# Fitting a nanobody to a Lactococcus bacteriocin immunity protein

How can a binder cover greasy side chains without stranding their polar neighbours? This largely helical site on a Lactococcus bacteriocin immunity protein mixes leucines and tyrosines with amides and charged groups, which need partners if they lose contact with water. Every structure here is predicted, and every binding outcome is computed from those structures rather than measured.

Target: MEKFAISNDQEFLEILYNYALNLNIKDRERKIVQLGRKELENKVYSLSVANRMVASFQREAISSRLSKDTSVLYNSLKDYISKNIPLGTPRVAGINAAYDL

Starting nanobody: QVQLQESGGGLVQPGGSLRLSCAASGSTSSISTMGWYRQAPGKQRELVAAINRAGDTIYADSVKGRFTISRDNAKNTVYLQMNSLKPEDTAVYYCTAQIGSRFAAYWGQGTQVTVSS

Predicted starting complex, target first:
Amino acid sequence: MEKFAISNDQEFLEILYNYALNLNIKDRERKIVQLGRKELENKVYSLSVANRMVASFQREAISSRLSKDTSVLYNSLKDYISKNIPLGTPRVAGINAAYDL
Amino acid sequence: QVQLQESGGGLVQPGGSLRLSCAASGSTSSISTMGWYRQAPGKQRELVAAINRAGDTIYADSVKGRFTISRDNAKNTVYLQMNSLKPEDTAVYYCTAQIGSRFAAYWGQGTQVTVSS
């Protein structure tokens, strides 16, 4: 599955700035991207932001397929969580983390 | 590496107009999307507008109908025509460019736009 590495919080933030500019993603997907960016700018813990974005994309995917470019971001966020999660961090599945759109 | 140079900011009365320009130089062949963010004092940066090489555009709801983004691909320059300016448009405006599908974003230094009587 196509994905990219997210190495640190600054890179994560820059990725979200760039994804907000991506004209090939759906409006609701862009809204999720911008909400995540705003939380990162407010210094919210980056794994929490990644979890909320993943939950939000999962909810969107129930009703319609994610755009190709958003699917890449989604996979990359899941990889970021998997590689960086400390023991005891709440799982995305089964939590009410998703953004209100 | 890409360098972005904004111009066209300034002081203008409410209802007035300004045109911002942003010229890209350096390794510009990979630039896909160019756009503008703005940041008012005490606020977070917000997306204003973006345009791809094909001329497709997006706008923030707050500027639709008043701002027009355009692009000269041969000059690697993006323009933001700002009409019917309001005090709430007062901000530093940052040009940004996206290289390819990867995530190297480039930012200009910013240009101040002040809308005040």
């Amino acid at each position: 599955m196509e994905k990219f590495a997210i190495s640190n919080d600054q890179e994560f933030l820059e990725i979200l700035y760039n994804y907000a500019l991506n004209l090939n993603i759906k409006d609701r997907e862009r809204k999720i991207v911008q909400l995540g960016r705003k939380e990162l700018e407010n210094k919210v813990y980056s794994l929490s932001v990644a979890n909320r974005m993943v939950a939000s994309f999962q909810r969107e995917a129930i009703s319609s397929r994610l755009s190709k470019d958003t699917s890449v971001l989604y996979n990359s966020l899941k990889d970021y969580i998997s590689k960086n999660i400390p023991l005891g961090t709440p799982r995305v599945a089964g939590i009410n983390a998703a953004y209100d759109l | 590496q890409v360098q972005l140079q904004e111009s066209g900011g300034g002081l203008v009365q409410p209802g007035g107009s300004l045109r911002l320009s942003c010229a890209a130089s350096g390794s510009t062949s990979s630039i896909s999307t160019m756009g503008w963010y703005r940041q008012a004092p005490g606020k977070q940066r917000e997306l204003v507008a973006a345009i791809n090489r094909a001329g497709d555009t997006i706008y923030a709801d707050s500027v639709k109908g008043r701002f027009t983004i355009s692009r000269d691909n041969a000059k690697n320059t993006v323009y933001l025509q700002m009409n019917s300016l309001k005090p709430e448009d007062t901000a530093v405006y940052y040009c940004t460019a996206q290289i390819g599908s990867r995530f190297a974003a480039y930012w200009g230094q910013g240009t101040q736009v002040t809308v005040s009587s």

Numbering is sequential along each chain, not by an antibody scheme. Substitutions are always in the binder, and each variant is compared with its parent, the best design so far. At the start, binder framework residues Tyr37, Arg45 and Trp107 lie against target Tyr17, while the CDR loops reach target Phe4, Asn18, Leu21, Leu23 and Arg30.

## 1. F103I

Does the F103I variant bind the target more tightly than its parent?

Prediction: No, binding is far weaker.

In CDR3, the backbone of Phe103 hydrogen-bonds to target Asn18. Isoleucine could make that bond too, yet the variant finds no reliable placement. The contacts do not explain why.

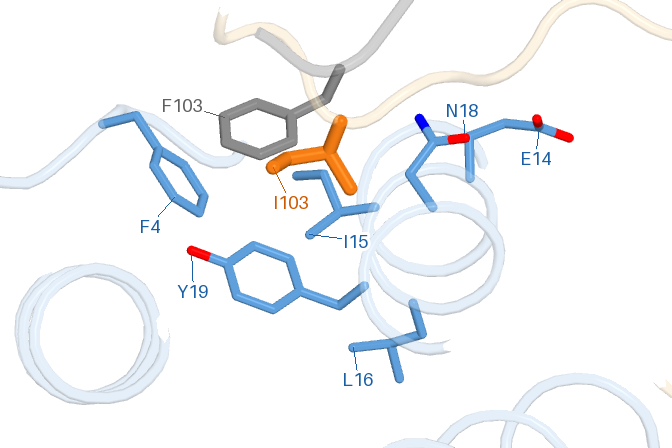
F103I overlaid on the parent's pose near target Phe4, Ile15 and Asn18, with the old side chain gray, the new one orange and target residues blue. Throughout, dashed lines are the polar contacts of just the one model drawn; the text counts only contacts that most of the models share.

## 2. D56Y, F103I

Is this pair predicted to strengthen or weaken binding?

Prediction: To weaken it greatly.

Asp56 in CDR2 only grazes target Leu23. Tyrosine offers more nonpolar surface, but no dependable complex emerges. F103I is already damaging alone, so this says little about Tyr56.

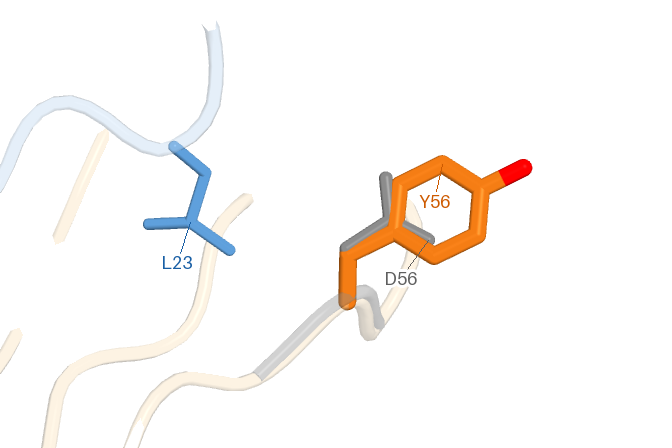
D56Y overlaid on the parent's pose beside target Leu23.

## 3. A105G

Does A105G strengthen the binder's hold?

Prediction: Yes, it does.

Ala105 in CDR3 brushes target Glu14 and Asn18, and glycine brushes only Asn18. Elsewhere, binder Ile58 gains contact with target Leu21. Removing the methyl group may let the binder settle differently. This variant becomes the parent.

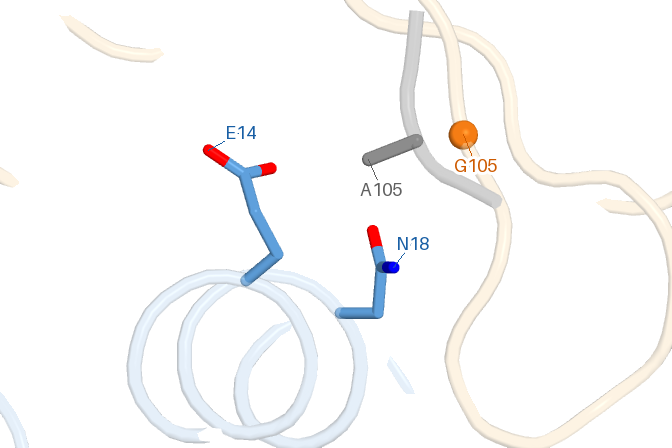
A105G beside target Glu14 and Asn18.

## 4. F103I

Would F103I be preferred over the new parent?

Prediction: No, neither binds better.

Isoleucine gives up the ring's contacts with target Phe4 and Ile15 but keeps the backbone bond to Asn18. Binder Gly105 adds its own backbone bond to that asparagine, perhaps compensating. A substitution that is costly with Ala105 is thus tolerated with Gly105. The parent stays.

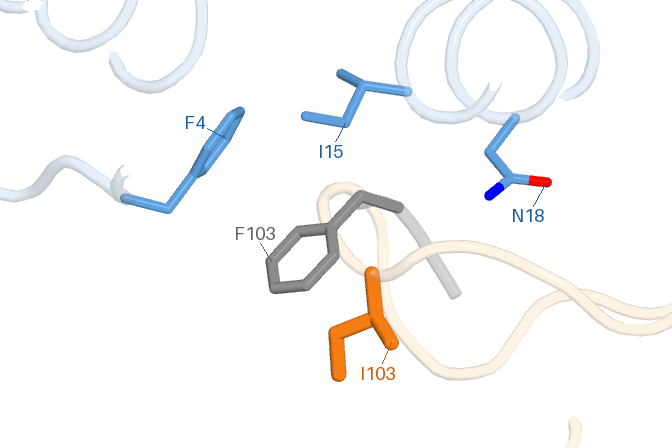
F103I near target Phe4, Ile15 and Asn18.

## 5. S32N, G100L, R102Y, G105R

True or false: these substitutions change binding very little.

Prediction: False, binding deteriorates sharply.

Positions 32 (CDR1) and 100 (CDR3) stay out of steady contact. Tyr102 loses the arginine's contact with target Phe4, and Arg105 loses the glycine's light touch on Asn18. Replacing two glycines may reshape CDR3, but no single cause is isolated.

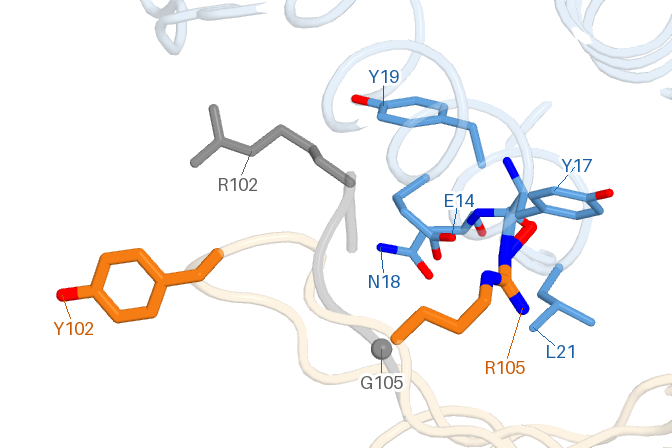
R102Y and G105R near target Glu14, Tyr17 and Asn18, with the parent overlaid on the new pose.

## 6. I58V, G105D

Do I58V and G105D weaken binding?

Prediction: Yes, greatly.

The parent's Ile58, in CDR2, touches target Leu21, Leu23 and Arg30. Valine is shorter, and Asp105 could bring negative charge near target Glu14. Either might matter, but the variant's placement is too uncertain to tell.

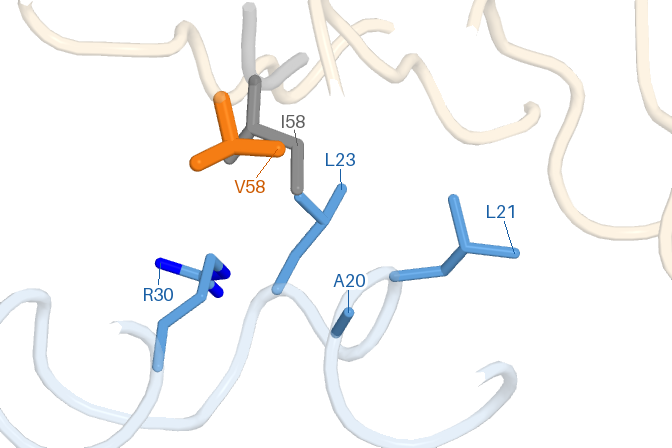
I58V near target Leu21, Leu23 and Arg30.

## 7. I58W

Does the I58W variant bind more tightly than its parent?

Prediction: Yes, it binds more tightly.

Tryptophan leaves target Leu21 and Leu23 but rests against Arg30, while binder Asn52 picks up Leu23. A broad, electron-rich ring suits arginine's flat, positive end, which may explain the gain. Trp58 is carried forward.

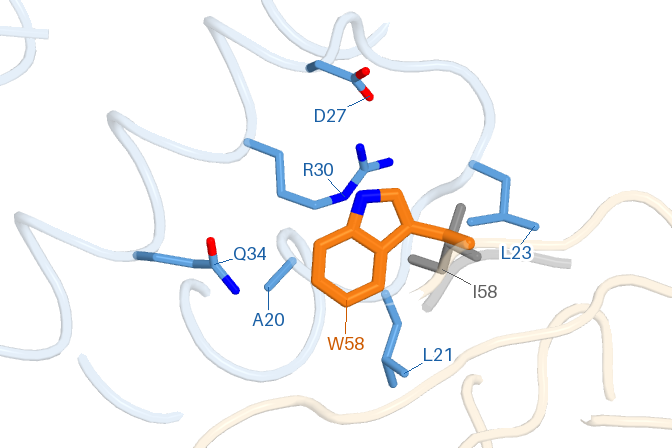
I58W near target Leu21, Leu23 and Arg30.

## 8. R102H, F103I

Is this pair predicted to strengthen or weaken binding?

Prediction: To strengthen it.

In this parent, Arg102 forms a salt bridge with target Glu2, while histidine merely skims Asn18. Ile103 trades phenylalanine's packing against target Phe4 and Ile15, and its backbone bond to Asn18, for glancing contacts. These losses do not explain the gain, and neither substitution can claim it alone. Both are carried forward.

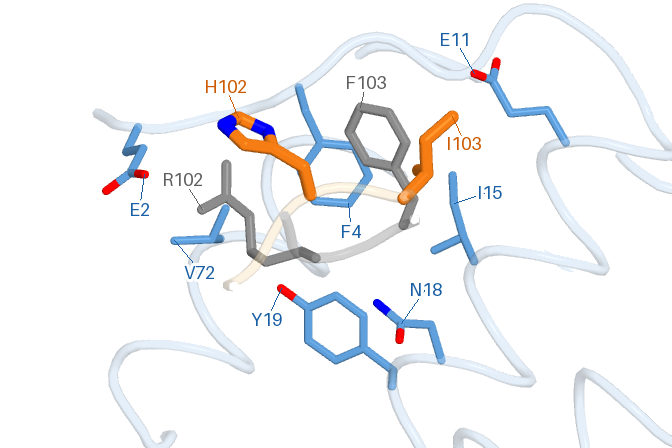
R102H and F103I near target Glu2, Phe4, Ile15 and Asn18.

## 9. A104F

Does A104F strengthen the binder's hold?

Prediction: No, binding stays roughly where it was.

Both side chains at this CDR3 position only graze target Asn18. Binder His102 gains contact with target Asn22, while binder Gln98 loses a hydrogen bond to Asn18, possibly an even trade. The parent stays.

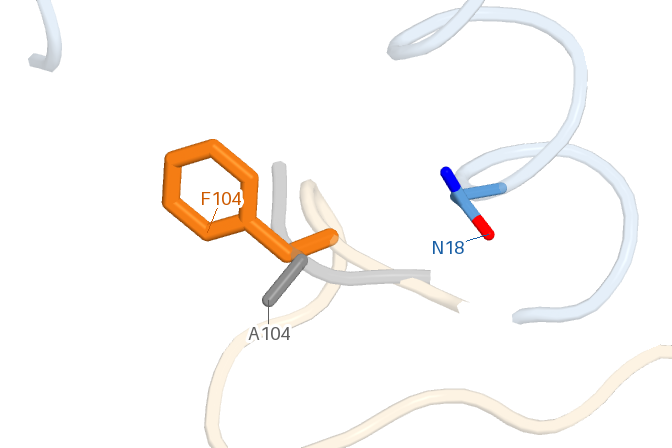
A104F beside target Asn18.

## 10. G105A

Would G105A be preferred over the parent?

Prediction: No, neither binds better.

The restored methyl group sits against target Asn18. Binder Tyr37 gains contact with target Leu21 as binder Thr96 loses it. Binder Ser101 gains a hydrogen bond to target Asn22, and binder Trp107 loses one to Glu14. Glycine's earlier advantage seems to depend on context, but it stays.

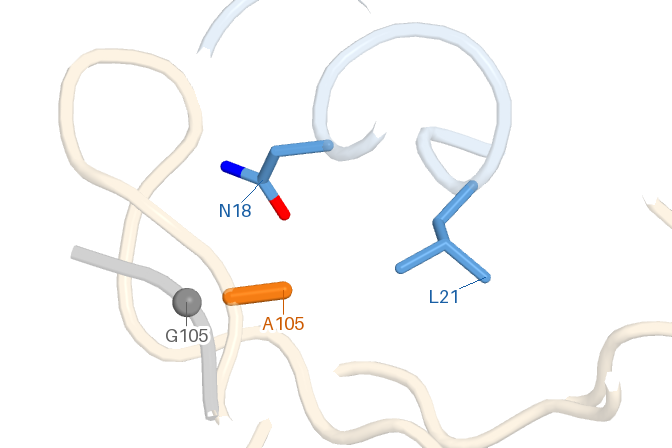
G105A near target Asn18 and Leu21.

## 11. D56F, S101I, I103G, G105R

True or false: these substitutions change binding very little.

Prediction: False, binding deteriorates sharply.

The original residues lightly touch target Leu23, Tyr19, Ile15 and Asn18, and the variant has no reliable pose. Stripping the side chain from 103 while enlarging its neighbours may disrupt CDR3, though the effects cannot be separated.

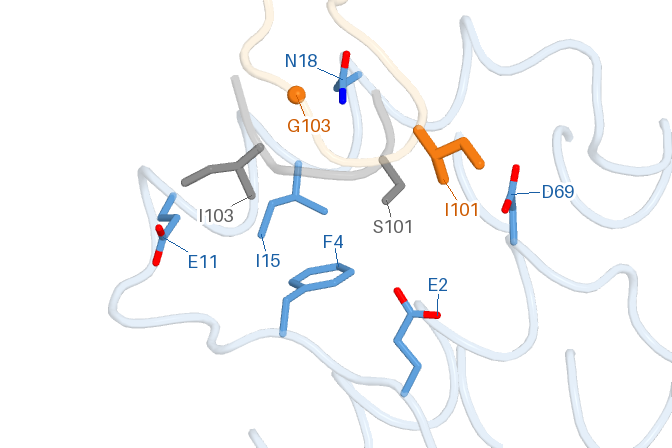
S101I and I103G overlaid on the parent's pose near target Phe4, Ile15 and Asn18.

## 12. G35M

Does G35M weaken binding?

Prediction: Yes, greatly.

Gly35 in CDR1 just reaches target Leu21. Methionine might seem a natural partner for leucine, yet no dependable complex forms. The space left by glycine probably helps accommodate that leucine.

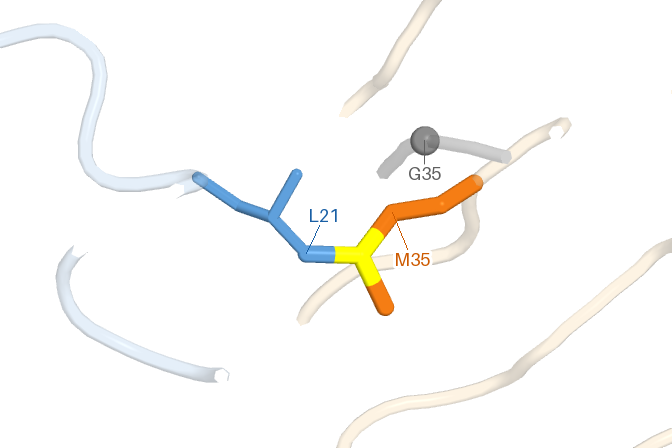
G35M beside target Leu21.

## 13. G35Y, T57S, S101N, I103L

Does this variant bind more tightly than its parent?

Prediction: No, binding is far weaker.

The parent's residues make marginal contacts, Gly35 with target Leu21, Thr57 with Leu23, Ser101 with Tyr19, and Ile103 with Ile15 and Asn18. The variant cannot be placed with confidence. Crowding by Tyr35 would fit the methionine result, although the other substitutions may contribute.

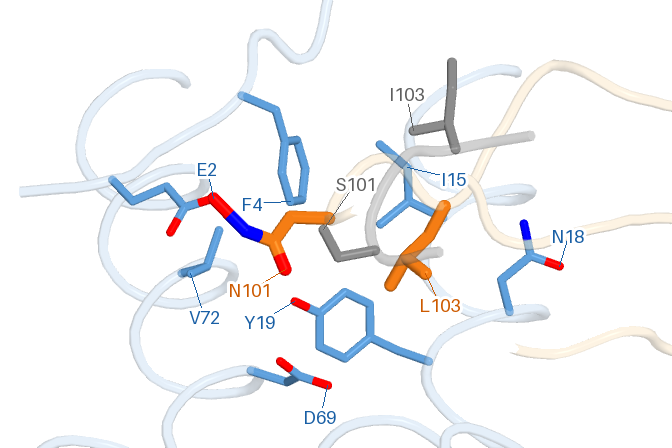
S101N and I103L near target Ile15, Asn18 and Tyr19.

## 14. T33S, T57S, Q98T, A104F

Is this combination predicted to strengthen or weaken binding?

Prediction: To strengthen it.

Ser33 in CDR1 keeps threonine's contact with target Leu21 and adds a hydrogen bond to its backbone. Thr98 in CDR3 gives up glutamine's hydrogen bonds to target Asn18 but lies against both Asn18 and Leu21. Ser57 and Phe104 remain peripheral.

Binder Tyr37 and Ala50 also close on target Leu21, and binder His102 meets target Tyr19. A snugger enclosure of the leucine is a plausible explanation, though no substitution earns individual credit. All four are carried forward.

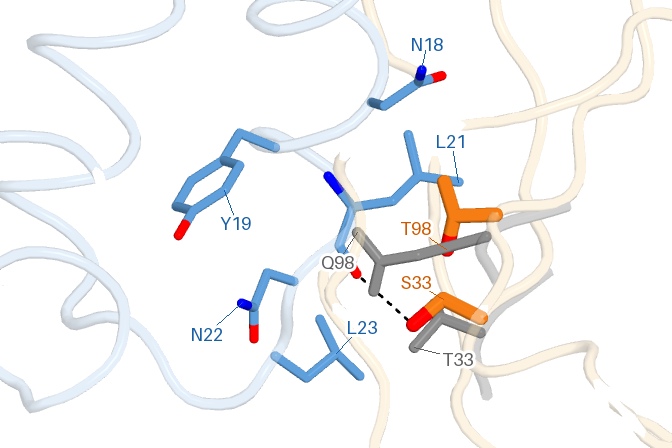
Q98T and T33S near target Asn18 and Leu21.

## 15. S33R, G35I, N52D, F104M

Do these substitutions strengthen the binder's hold?

Prediction: No, binding gets much weaker.

No trustworthy pose emerges. Arg33 and Ile35 replace small residues beside target Leu21, Asp52 adds charge where asparagine meets target Leu23, and Met104 alters a marginal position. Crowding around the first leucine is a likely but unproven cause.

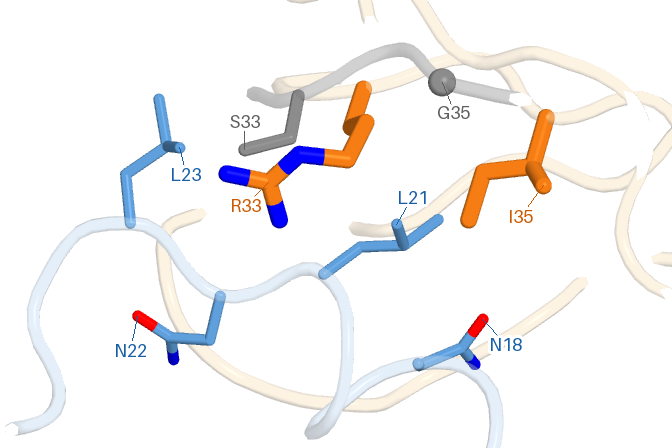
S33R and G35I near target Leu21 and Asn22.

## 16. I51L, D56L

Would this variant be preferred over the parent?

Prediction: No, neither binds better.

In CDR2, position 51 still only skims target Leu23, while Leu56 makes fuller contact with it than aspartate does. Pairing leucines is chemically reasonable but brings no evident gain here. The parent stays.

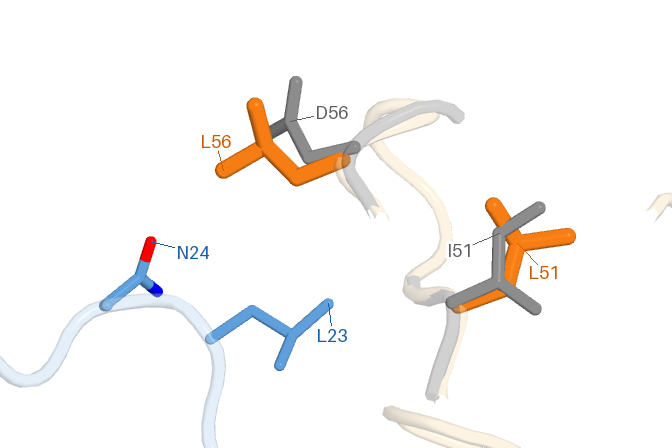
D56L and I51L near target Leu23 and Asn24.

## 17. F104N

True or false: F104N changes binding very little.

Prediction: True.

Asparagine, like phenylalanine and alanine, only brushes target Asn18. Such different residues are probably interchangeable because the position contributes little. Phe104 stays.

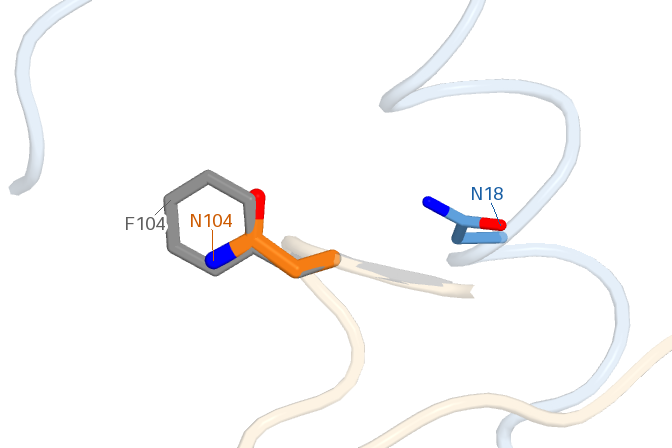
F104N beside target Asn18.

## 18. M34R, I51L, D56R, T98Y

Do these substitutions weaken binding?

Prediction: Yes, they do.

Arg56 lies against target Leu23, hydrogen-bonds to its backbone and forms a salt bridge with Asp27. Tyr98 keeps threonine's partners and adds target Asn22, while Arg34 (CDR1) and Leu51 remain marginal. However, binder Tyr37 and Ala50 lose target Leu21, with Ala50 shifting to Leu23, and binder His102 loses target Asn22. Loosening the fit around Leu21 may outweigh the new bonds.

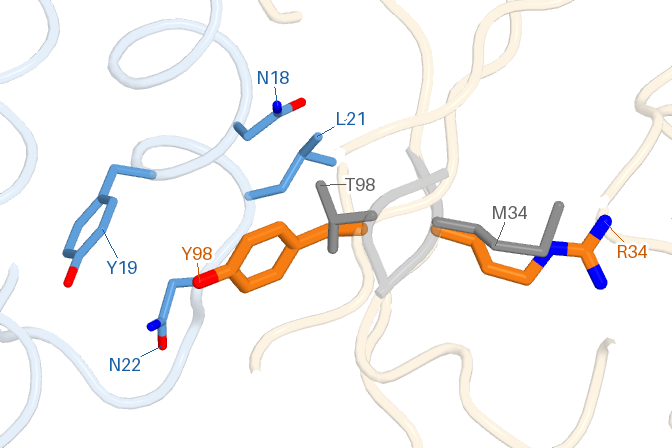
T98Y and M34R near target Asn18, Leu21 and Asn22.

## What this target wants

The best design is variant 14, which carries T33S, T57S, I58W, Q98T, R102H, F103I, A104F and A105G. Its modelled interface is confident, and it is predicted to bind far better than the start.

Final nanobody: QVQLQESGGGLVQPGGSLRLSCAASGSTSSISSMGWYRQAPGKQRELVAAINRAGDSWYADSVKGRFTISRDNAKNTVYLQMNSLKPEDTAVYYCTATIGSHIFGYWGQGTQVTVSS

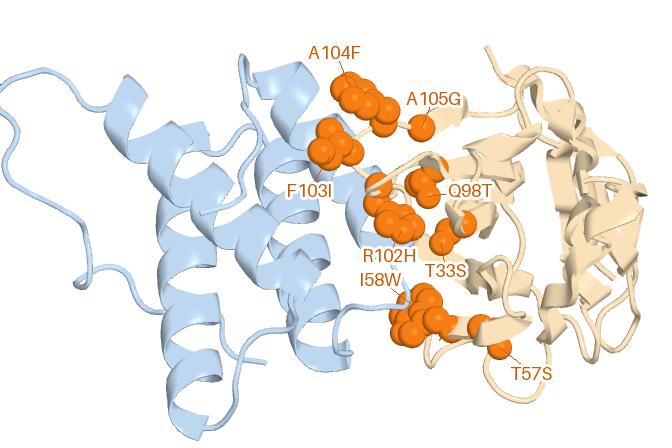
The final complex, with the target pale blue, the binder pale orange and side chains that differ from the start as orange spheres.

The predictions favor a close enclosure for target Leu21, lined by binder Tyr37, Leu47 and the small side chains of Ser33, Ala50, Thr96 and Thr98, with glycine at 35. They also favor a broad aromatic at binder position 58, against target Arg30.

In CDR3, the favored design sets His102 against target Tyr19 and Asn22. Nonpolar Ile103 meets target Phe4 and Ile15, and its backbone bonds to Asn18. Position 104 is permissive, while 105 is safest as glycine or, in the later background, alanine.

The framework supplies the rest. Binder Tyr37, Arg45 and Trp107 surround target Tyr17, Trp107 hydrogen-bonds to target Glu14, and binder Gln44 bonds to target Lys38, Glu41 and Asn42. These positions are never varied, so keeping them is a precaution.

Above all, the predictions argue against bulk at binder position 35. Charge at 105 also accompanies large predicted losses, though only in combinations. Extra contacts near target Leu23 bring no predicted gain in the variants that place leucine or arginine at 56, so they are not worth disturbing the fit around Leu21.